# A nanobody against the loops of YneQ

The surface of YneQ that this nanobody covers is made mostly of loops, with a few helix and strand residues among them. It mixes aromatic rings with charged side chains, so it offers both nonpolar packing and hydrogen bonds.

Target sequence: MAFGISRKELTAWKQKVKAGEVAFLTHFWLDDRFPDCNTVTKAGCIDIQKLVLWGKNYDLPPEWIDQKDGLPHFDLFGEKQKYILEQEGEWQQIERFQL

Starting binder: QLQLQESGPGLVKPSETLSLTCTVSGGSVSNVYFFWSWIRQPPGKGLEWIGHISSGGITKYNPSLENRVTISVDTSKNQFSLKLSSVTAADTAVYYCARAWAGPSREPTIDYRGQGTLVTVSS

This is the structural model for those sequences.
Amino acid sequence: MAFGISRKELTAWKQKVKAGEVAFLTHFWLDDRFPDCNTVTKAGCIDIQKLVLWGKNYDLPPEWIDQKDGLPHFDLFGEKQKYILEQEGEWQQIERFQL
Amino acid sequence: QLQLQESGPGLVKPSETLSLTCTVSGGSVSNVYFFWSWIRQPPGKGLEWIGHISSGGITKYNPSLENRVTISVDTSKNQFSLKLSSVTAADTAVYYCARAWAGPSREPTIDYRGQGTLVTVSS
């Protein structure tokens, strides 16, 4: 497995996002601009207003929402990634990716 | 509230090194989400990106300036700095420090800029 999620996992995440949940999908990610980060978590929700309000709880500016592919989401990495996953009870992703 | 404040000499002699410091308050230069950036605007011209440094110390410079530019960060003082060597009158500009943000699929975008400081290169 090259970067840590299956097509089934991606599809399941998309279904939760389209249903209006704030849903989380962690995967491996390599970017030379962020050499200390090798994972990222998408936190998505089709309801942009709900996602904006959710992001305020974590000091995530609405301008950081990626909307280009019709599934609005934040990209969480670094210190915010683990903290937010802990607060949201996403323990399985924390363990799996050793965050 | 985030504040970026440029400081340094306003007058620099030709062939010498222009040196500026940006003091960051209301935020941390160690935050992984941000790229600490320098831009400038020569009189009557548009903005020119000089370069940036990440929290991990990775730099990127404008190719037209890269032989003369050093950007560094001092986490203990919450500052980052610009040195531009071998200056000429063409380097006279208003210099701004700035914060940029980038996500996984996005180029860095400046989301906050200091007030700017004029640096004049003159004998």

Numbering runs sequentially along each chain, not by an antibody scheme. At the start, the binder's CDR1 loop meets target Arg33, Phe34, Trp64, Phe77 and Lys80, CDR2 touches target Pro35, and CDR3 reaches target Trp29, Arg33, Trp64 and Asp75.

Nothing here is measured in a lab: every structure and effect is a computed prediction. Each design adds one mutation to the running best and is compared with it.

## CDR1 and the target's aromatic rings

What happens to binding when binder phenylalanine 34 changes to isoleucine? It likely stays put. Isoleucine rests against target Trp64 as the ring does, suggesting that this contact need not be aromatic. Elsewhere, binder Asp111 gains a hydrogen bond to target Trp64, while binder Pro104 touches target Val40 and loses its backbone hydrogen bond to Arg33. The mutation is not kept.

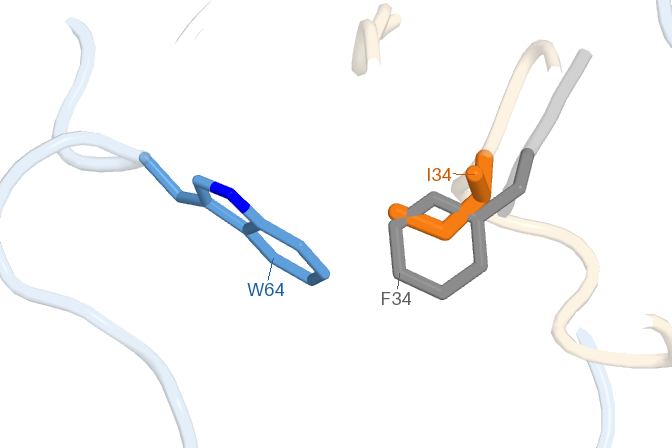
Binder phenylalanine 34 (gray) to isoleucine (orange), with target Trp64 in blue. Each close-up shows one of several predicted models, with close polar atoms joined by dashes; the discussion ignores those that don't recur across predictions.

Does binding rise after mutating binder tyrosine 33 to isoleucine? No, it is predicted to stay flat, and tyrosine remains. Isoleucine still touches target Trp64 and Phe77, but gives up Lys80 and the hydrogen bond to the Phe77 backbone. Binder Val32 also parts from target Phe77. The contacts do not explain why these losses cost so little.

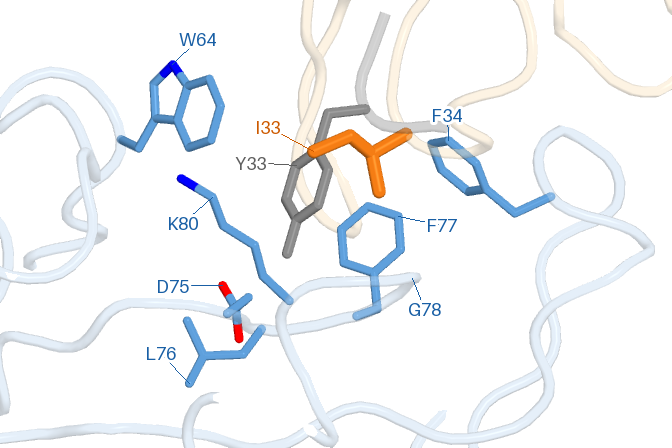
Binder tyrosine 33 to isoleucine, with target Trp64, Phe77 and Lys80.

What is the likely effect of changing binder phenylalanine 35 to proline? Likely a large loss in binding. Phenylalanine lies against target Arg33 and Phe34, whereas the proline design cannot be placed reliably on the target. Proline removes the aromatic ring and restricts the backbone, and either could be responsible.

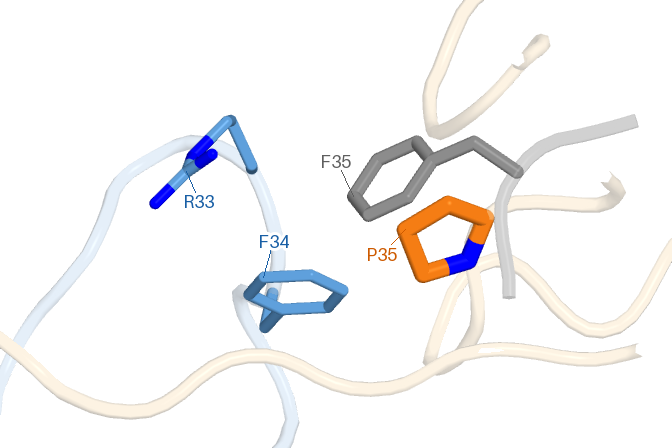
Binder phenylalanine 35 to proline, with target Arg33 and Phe34.

How does changing binder phenylalanine 35 to tyrosine alter recognition of the target? Predicted recognition worsens. The packing against target Arg33 and Phe34 gives way to an uncertain arrangement. Tyrosine adds only a hydroxyl, so the site may lack room or a partner for that polar group.

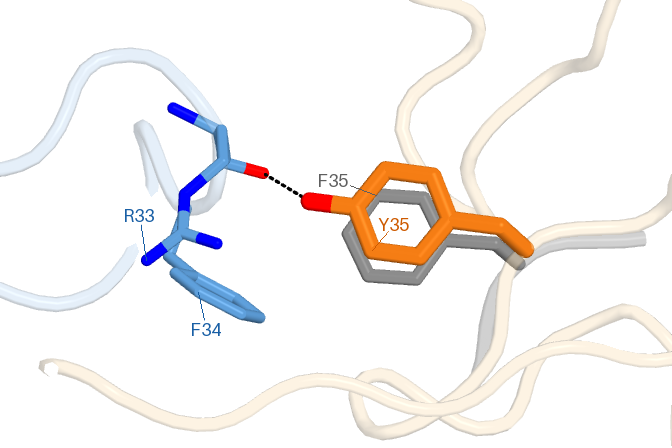
Binder phenylalanine 35 to tyrosine, with target Arg33 and Phe34.

## CDR2 beside target Pro35

Does mutating binder glycine 56 to alanine affect binding? It seems to: predicted binding improves, and this design becomes the running best. Glycine has no consistent contact with the target, while alanine's methyl group meets target Pro35. A small nonpolar group against the proline ring plausibly accounts for the gain.

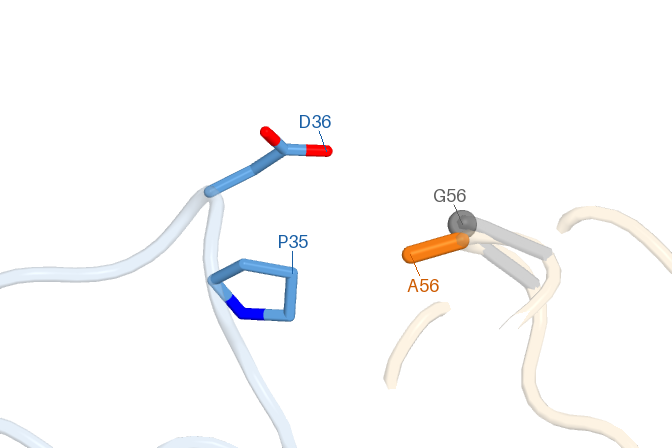
Binder glycine 56 to alanine, with target Pro35 and Asp36.

## CDR3 and the target's tryptophans

What happens to binding when binder proline 104 changes to histidine? It likely drops sharply. Proline sits against target Trp29 and Asp75, with its backbone hydrogen-bonded to Arg33, but histidine yields no dependable model of the complex. The compact, rigid proline may both fit the site and shape CDR3.

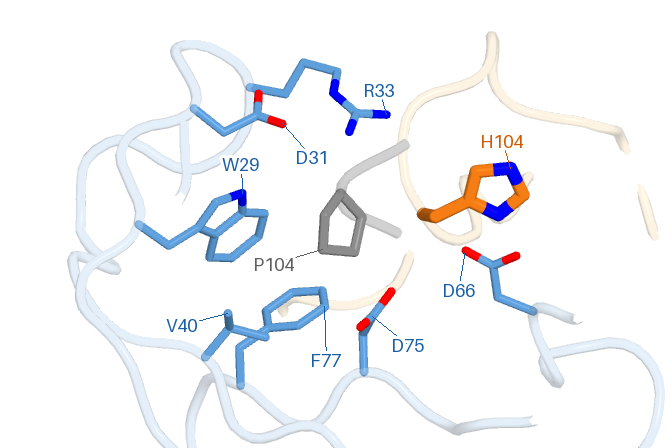
Binder proline 104 to histidine, with target Trp29, Arg33 and Asp75.

Does binding rise after mutating binder tryptophan 101 to arginine? No, it is predicted to fall. Tryptophan touches target Glu63 and Trp64, and arginine keeps only Trp64. Binder Pro104 gains contact with target Phe77, but binder Arg106 loses its hydrogen bond to the target Ile65 backbone. A flexible arginine probably replaces the broad ring only in part.

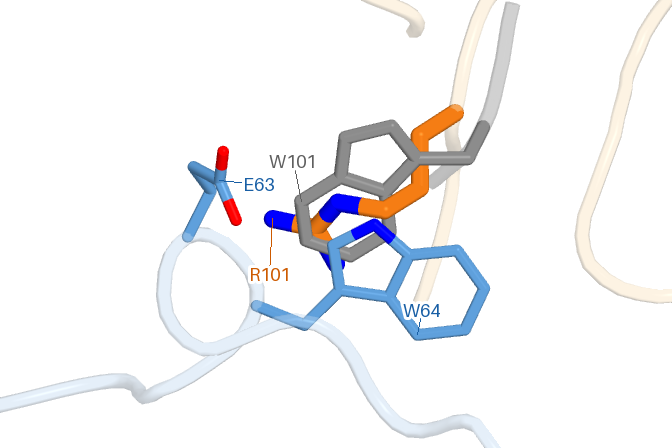
Binder tryptophan 101 to arginine, with target Glu63 and Trp64.

## Along the target loop from Arg33 to Pro35

What is the likely effect of changing binder phenylalanine 35 to leucine? Likely a steep loss in binding. With the ring gone from target Arg33 and Phe34, the binder has no well-defined position. Leucine is also hydrophobic, so its shorter, branched shape may be the problem.

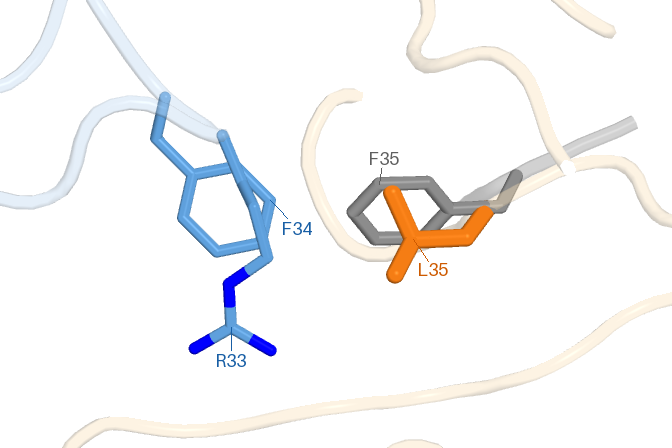
Binder phenylalanine 35 to leucine, with target Arg33 and Phe34.

How does changing binder isoleucine 58 to valine alter recognition? Predicted recognition improves, and Val58 joins Ala56 in the running best. Both side chains touch target Pro35, so the contacts alone do not explain the gain. Valine, one carbon smaller, may fit more comfortably.

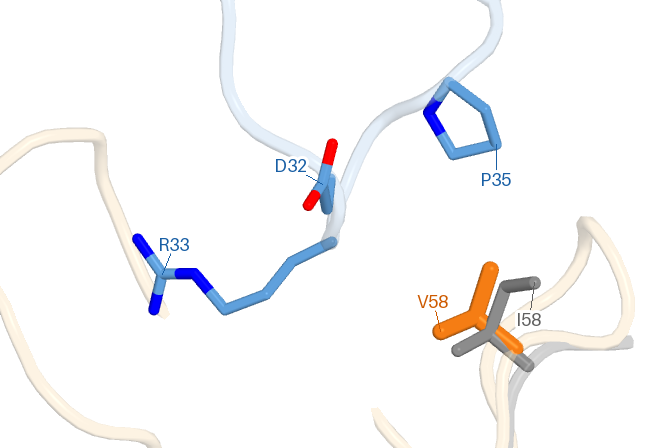
Binder isoleucine 58 to valine, with target Asp32, Arg33 and Pro35.

Does mutating binder alanine 102 to methionine make it bind better? No, it is expected to bind far worse. Alanine only grazes target Arg33, Phe34 and Phe77, and the methionine design finds no convincing fit. Those light contacts may mark a tight space with no room for a long side chain.

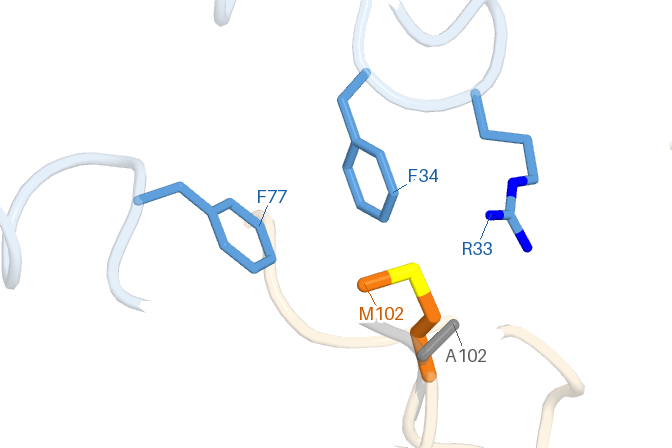
Binder alanine 102 to methionine, with target Arg33, Phe34 and Phe77.

Does changing binder phenylalanine 35 to methionine affect binding? It seems to: modelled binding weakens. Methionine preserves the contacts with target Arg33 and Phe34, but a flexible chain probably matches an arginine and an aromatic ring less well than a flat face does.

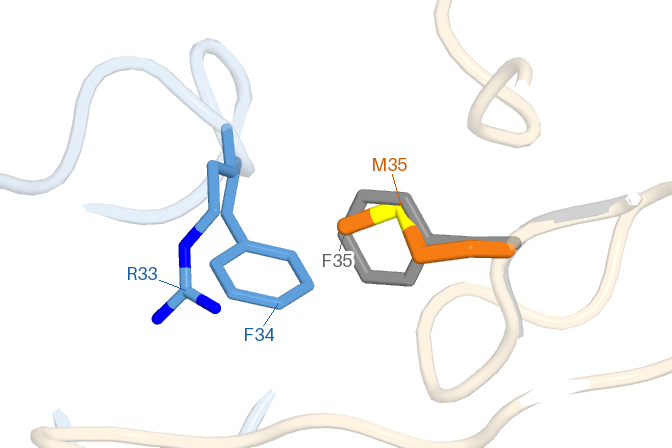
Binder phenylalanine 35 to methionine, with target Arg33 and Phe34.

## CDR3 along target Glu63 to Lys68

What happens to binding when binder tryptophan 101 changes to glutamate? It likely falls a long way. Contact with target Trp64 survives, but binder Arg106 loses its hydrogen bonds to the backbone of target Glu63 and Ile65. Glutamate offers less packing surface, and its negative charge may be unwelcome near target Glu63.

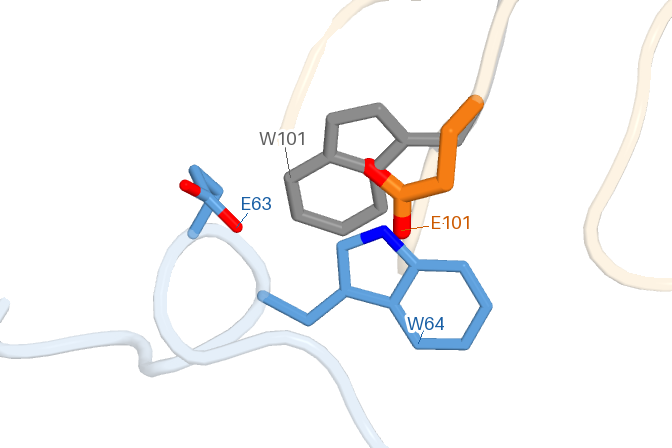
Binder tryptophan 101 to glutamate, with target Glu63 and Trp64.

Does binding rise after mutating binder serine 105 to threonine? No, predicted binding stays about level. Serine's backbone hydrogen bond to target Lys68 is replaced by a hydrogen bond from threonine to target Asp66. The exchange appears roughly even, and the running best keeps serine.

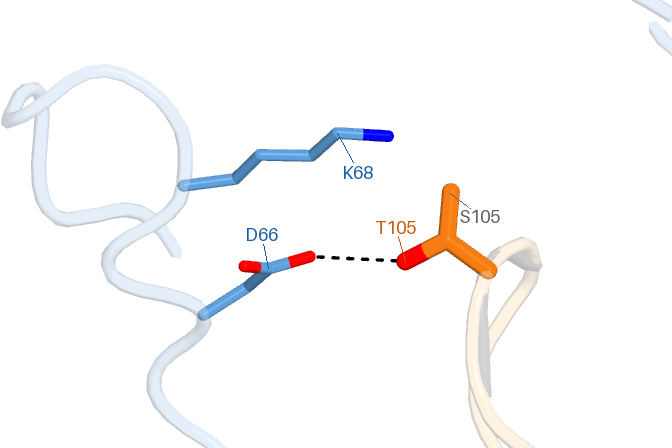
Binder serine 105 to threonine, with target Asp66 and Lys68.

What is the likely effect of changing binder tryptophan 101 to proline? Likely a large loss in binding. Tryptophan leans on target Trp64, whereas the proline design has no trustworthy placement. Proline removes the broad aromatic surface and may also distort CDR3.

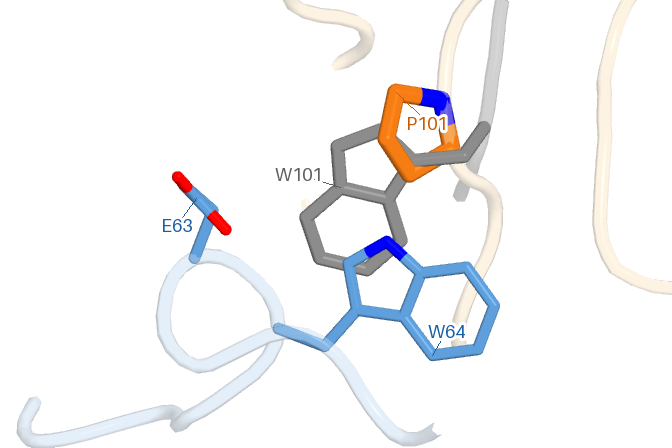
Binder tryptophan 101 to proline, with target Glu63 and Trp64.

How does changing binder serine 105 to glycine alter recognition? Predicted recognition improves, and Gly105 is carried into the running best. The backbone hydrogen bond to target Lys68 persists, while binder Pro104 loses its own to target Arg33. No new contact explains the gain, though glycine may let the loop turn with less strain.

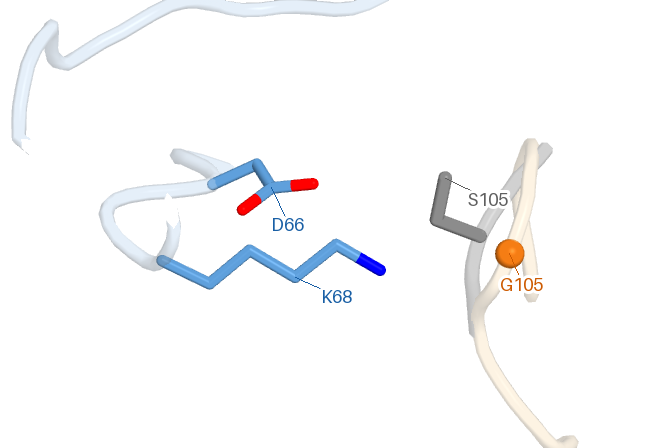
Binder serine 105 to glycine, with target Asp66 and Lys68.

Does mutating binder arginine 106 to tryptophan make it bind better? No, computed binding is much worse. Both residues bond to target Arg33 through their backbone, but arginine's side chain also hydrogen-bonds to the backbone of target Glu63, Trp64 and Ile65. Tryptophan instead rests on target Asp66, apparently a poor substitute for arginine's fan of hydrogen-bond donors.

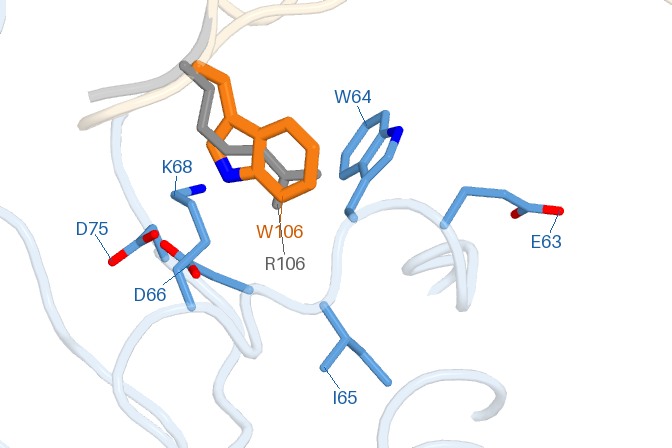
Binder arginine 106 to tryptophan, with target Glu63, Trp64, Ile65 and Asp66.

## CDR3 near target Trp29 and Phe77

Does changing binder alanine 102 to tyrosine affect binding? It seems to: predicted binding weakens greatly. Alanine brushes target Arg33, Phe34 and Phe77, while tyrosine leaves the binder's position unresolved. As with methionine, crowding is the probable cause.

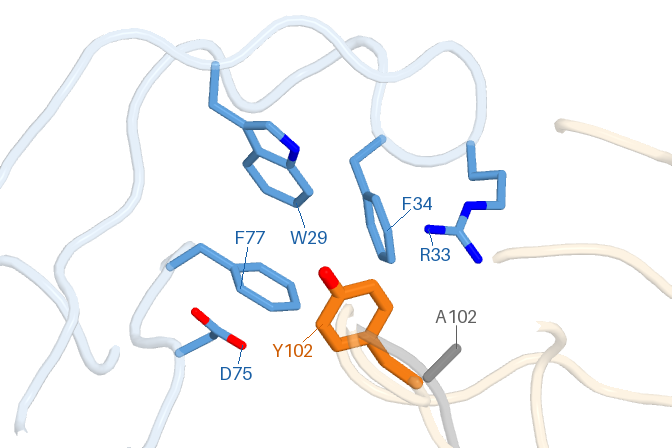
Binder alanine 102 to tyrosine, with target Arg33, Phe34 and Phe77.

What happens to binding when binder glycine 105 changes to tryptophan? It likely goes down. The new ring reaches target Trp29, but the backbone hydrogen bond to target Lys68 disappears, as does the bond from binder Tyr33 to the target Asp75 backbone. Making room for the ring may shift the loops.

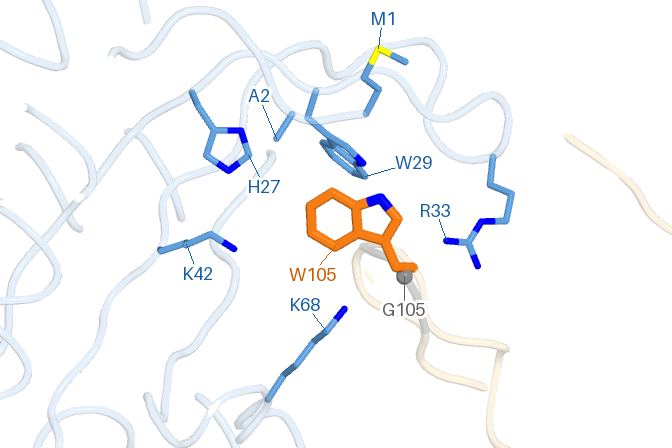
Binder glycine 105 to tryptophan, with target Trp29 and Lys68.

## The whole interface

The best design overall combines glycine 56 to alanine, isoleucine 58 to valine and serine 105 to glycine. It is predicted to bind far better than the start, with moderate confidence in the modelled interface.

Its sequence: QLQLQESGPGLVKPSETLSLTCTVSGGSVSNVYFFWSWIRQPPGKGLEWIGHISSAGVTKYNPSLENRVTISVDTSKNQFSLKLSSVTAADTAVYYCARAWAGPGREPTIDYRGQGTLVTVSS

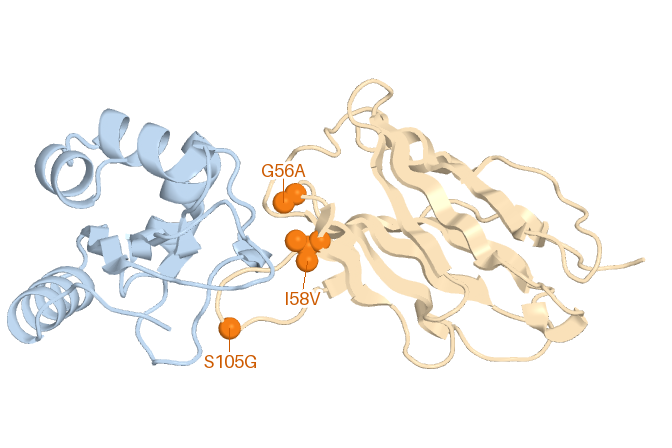
The whole complex, with the target pale blue, the binder pale orange and the side chains that differ from the start as orange spheres.

The predictions favor an interface carried by binder Phe35, Trp101, Pro104 and Arg106. Position 35 does best with a plain aromatic ring against target Arg33 and Phe34, and position 101 with a broad ring against target Trp64. Position 104 suits a compact proline beside target Trp29, and position 106 an arginine that bonds to the target backbone from Glu63 to Ile65.

Around these anchors, the predictions favor small side chains: binder Ala56 and Val58 against target Pro35, alanine at 102 and glycine at 105. Binder positions 33 and 34 are more forgiving, each accepting isoleucine with little predicted change. The things to avoid are bulk at 102 or 105, histidine at 104, tryptophan at 106, and replacing the rings at 35 and 101, especially with proline at either, leucine at 35 or glutamate at 101.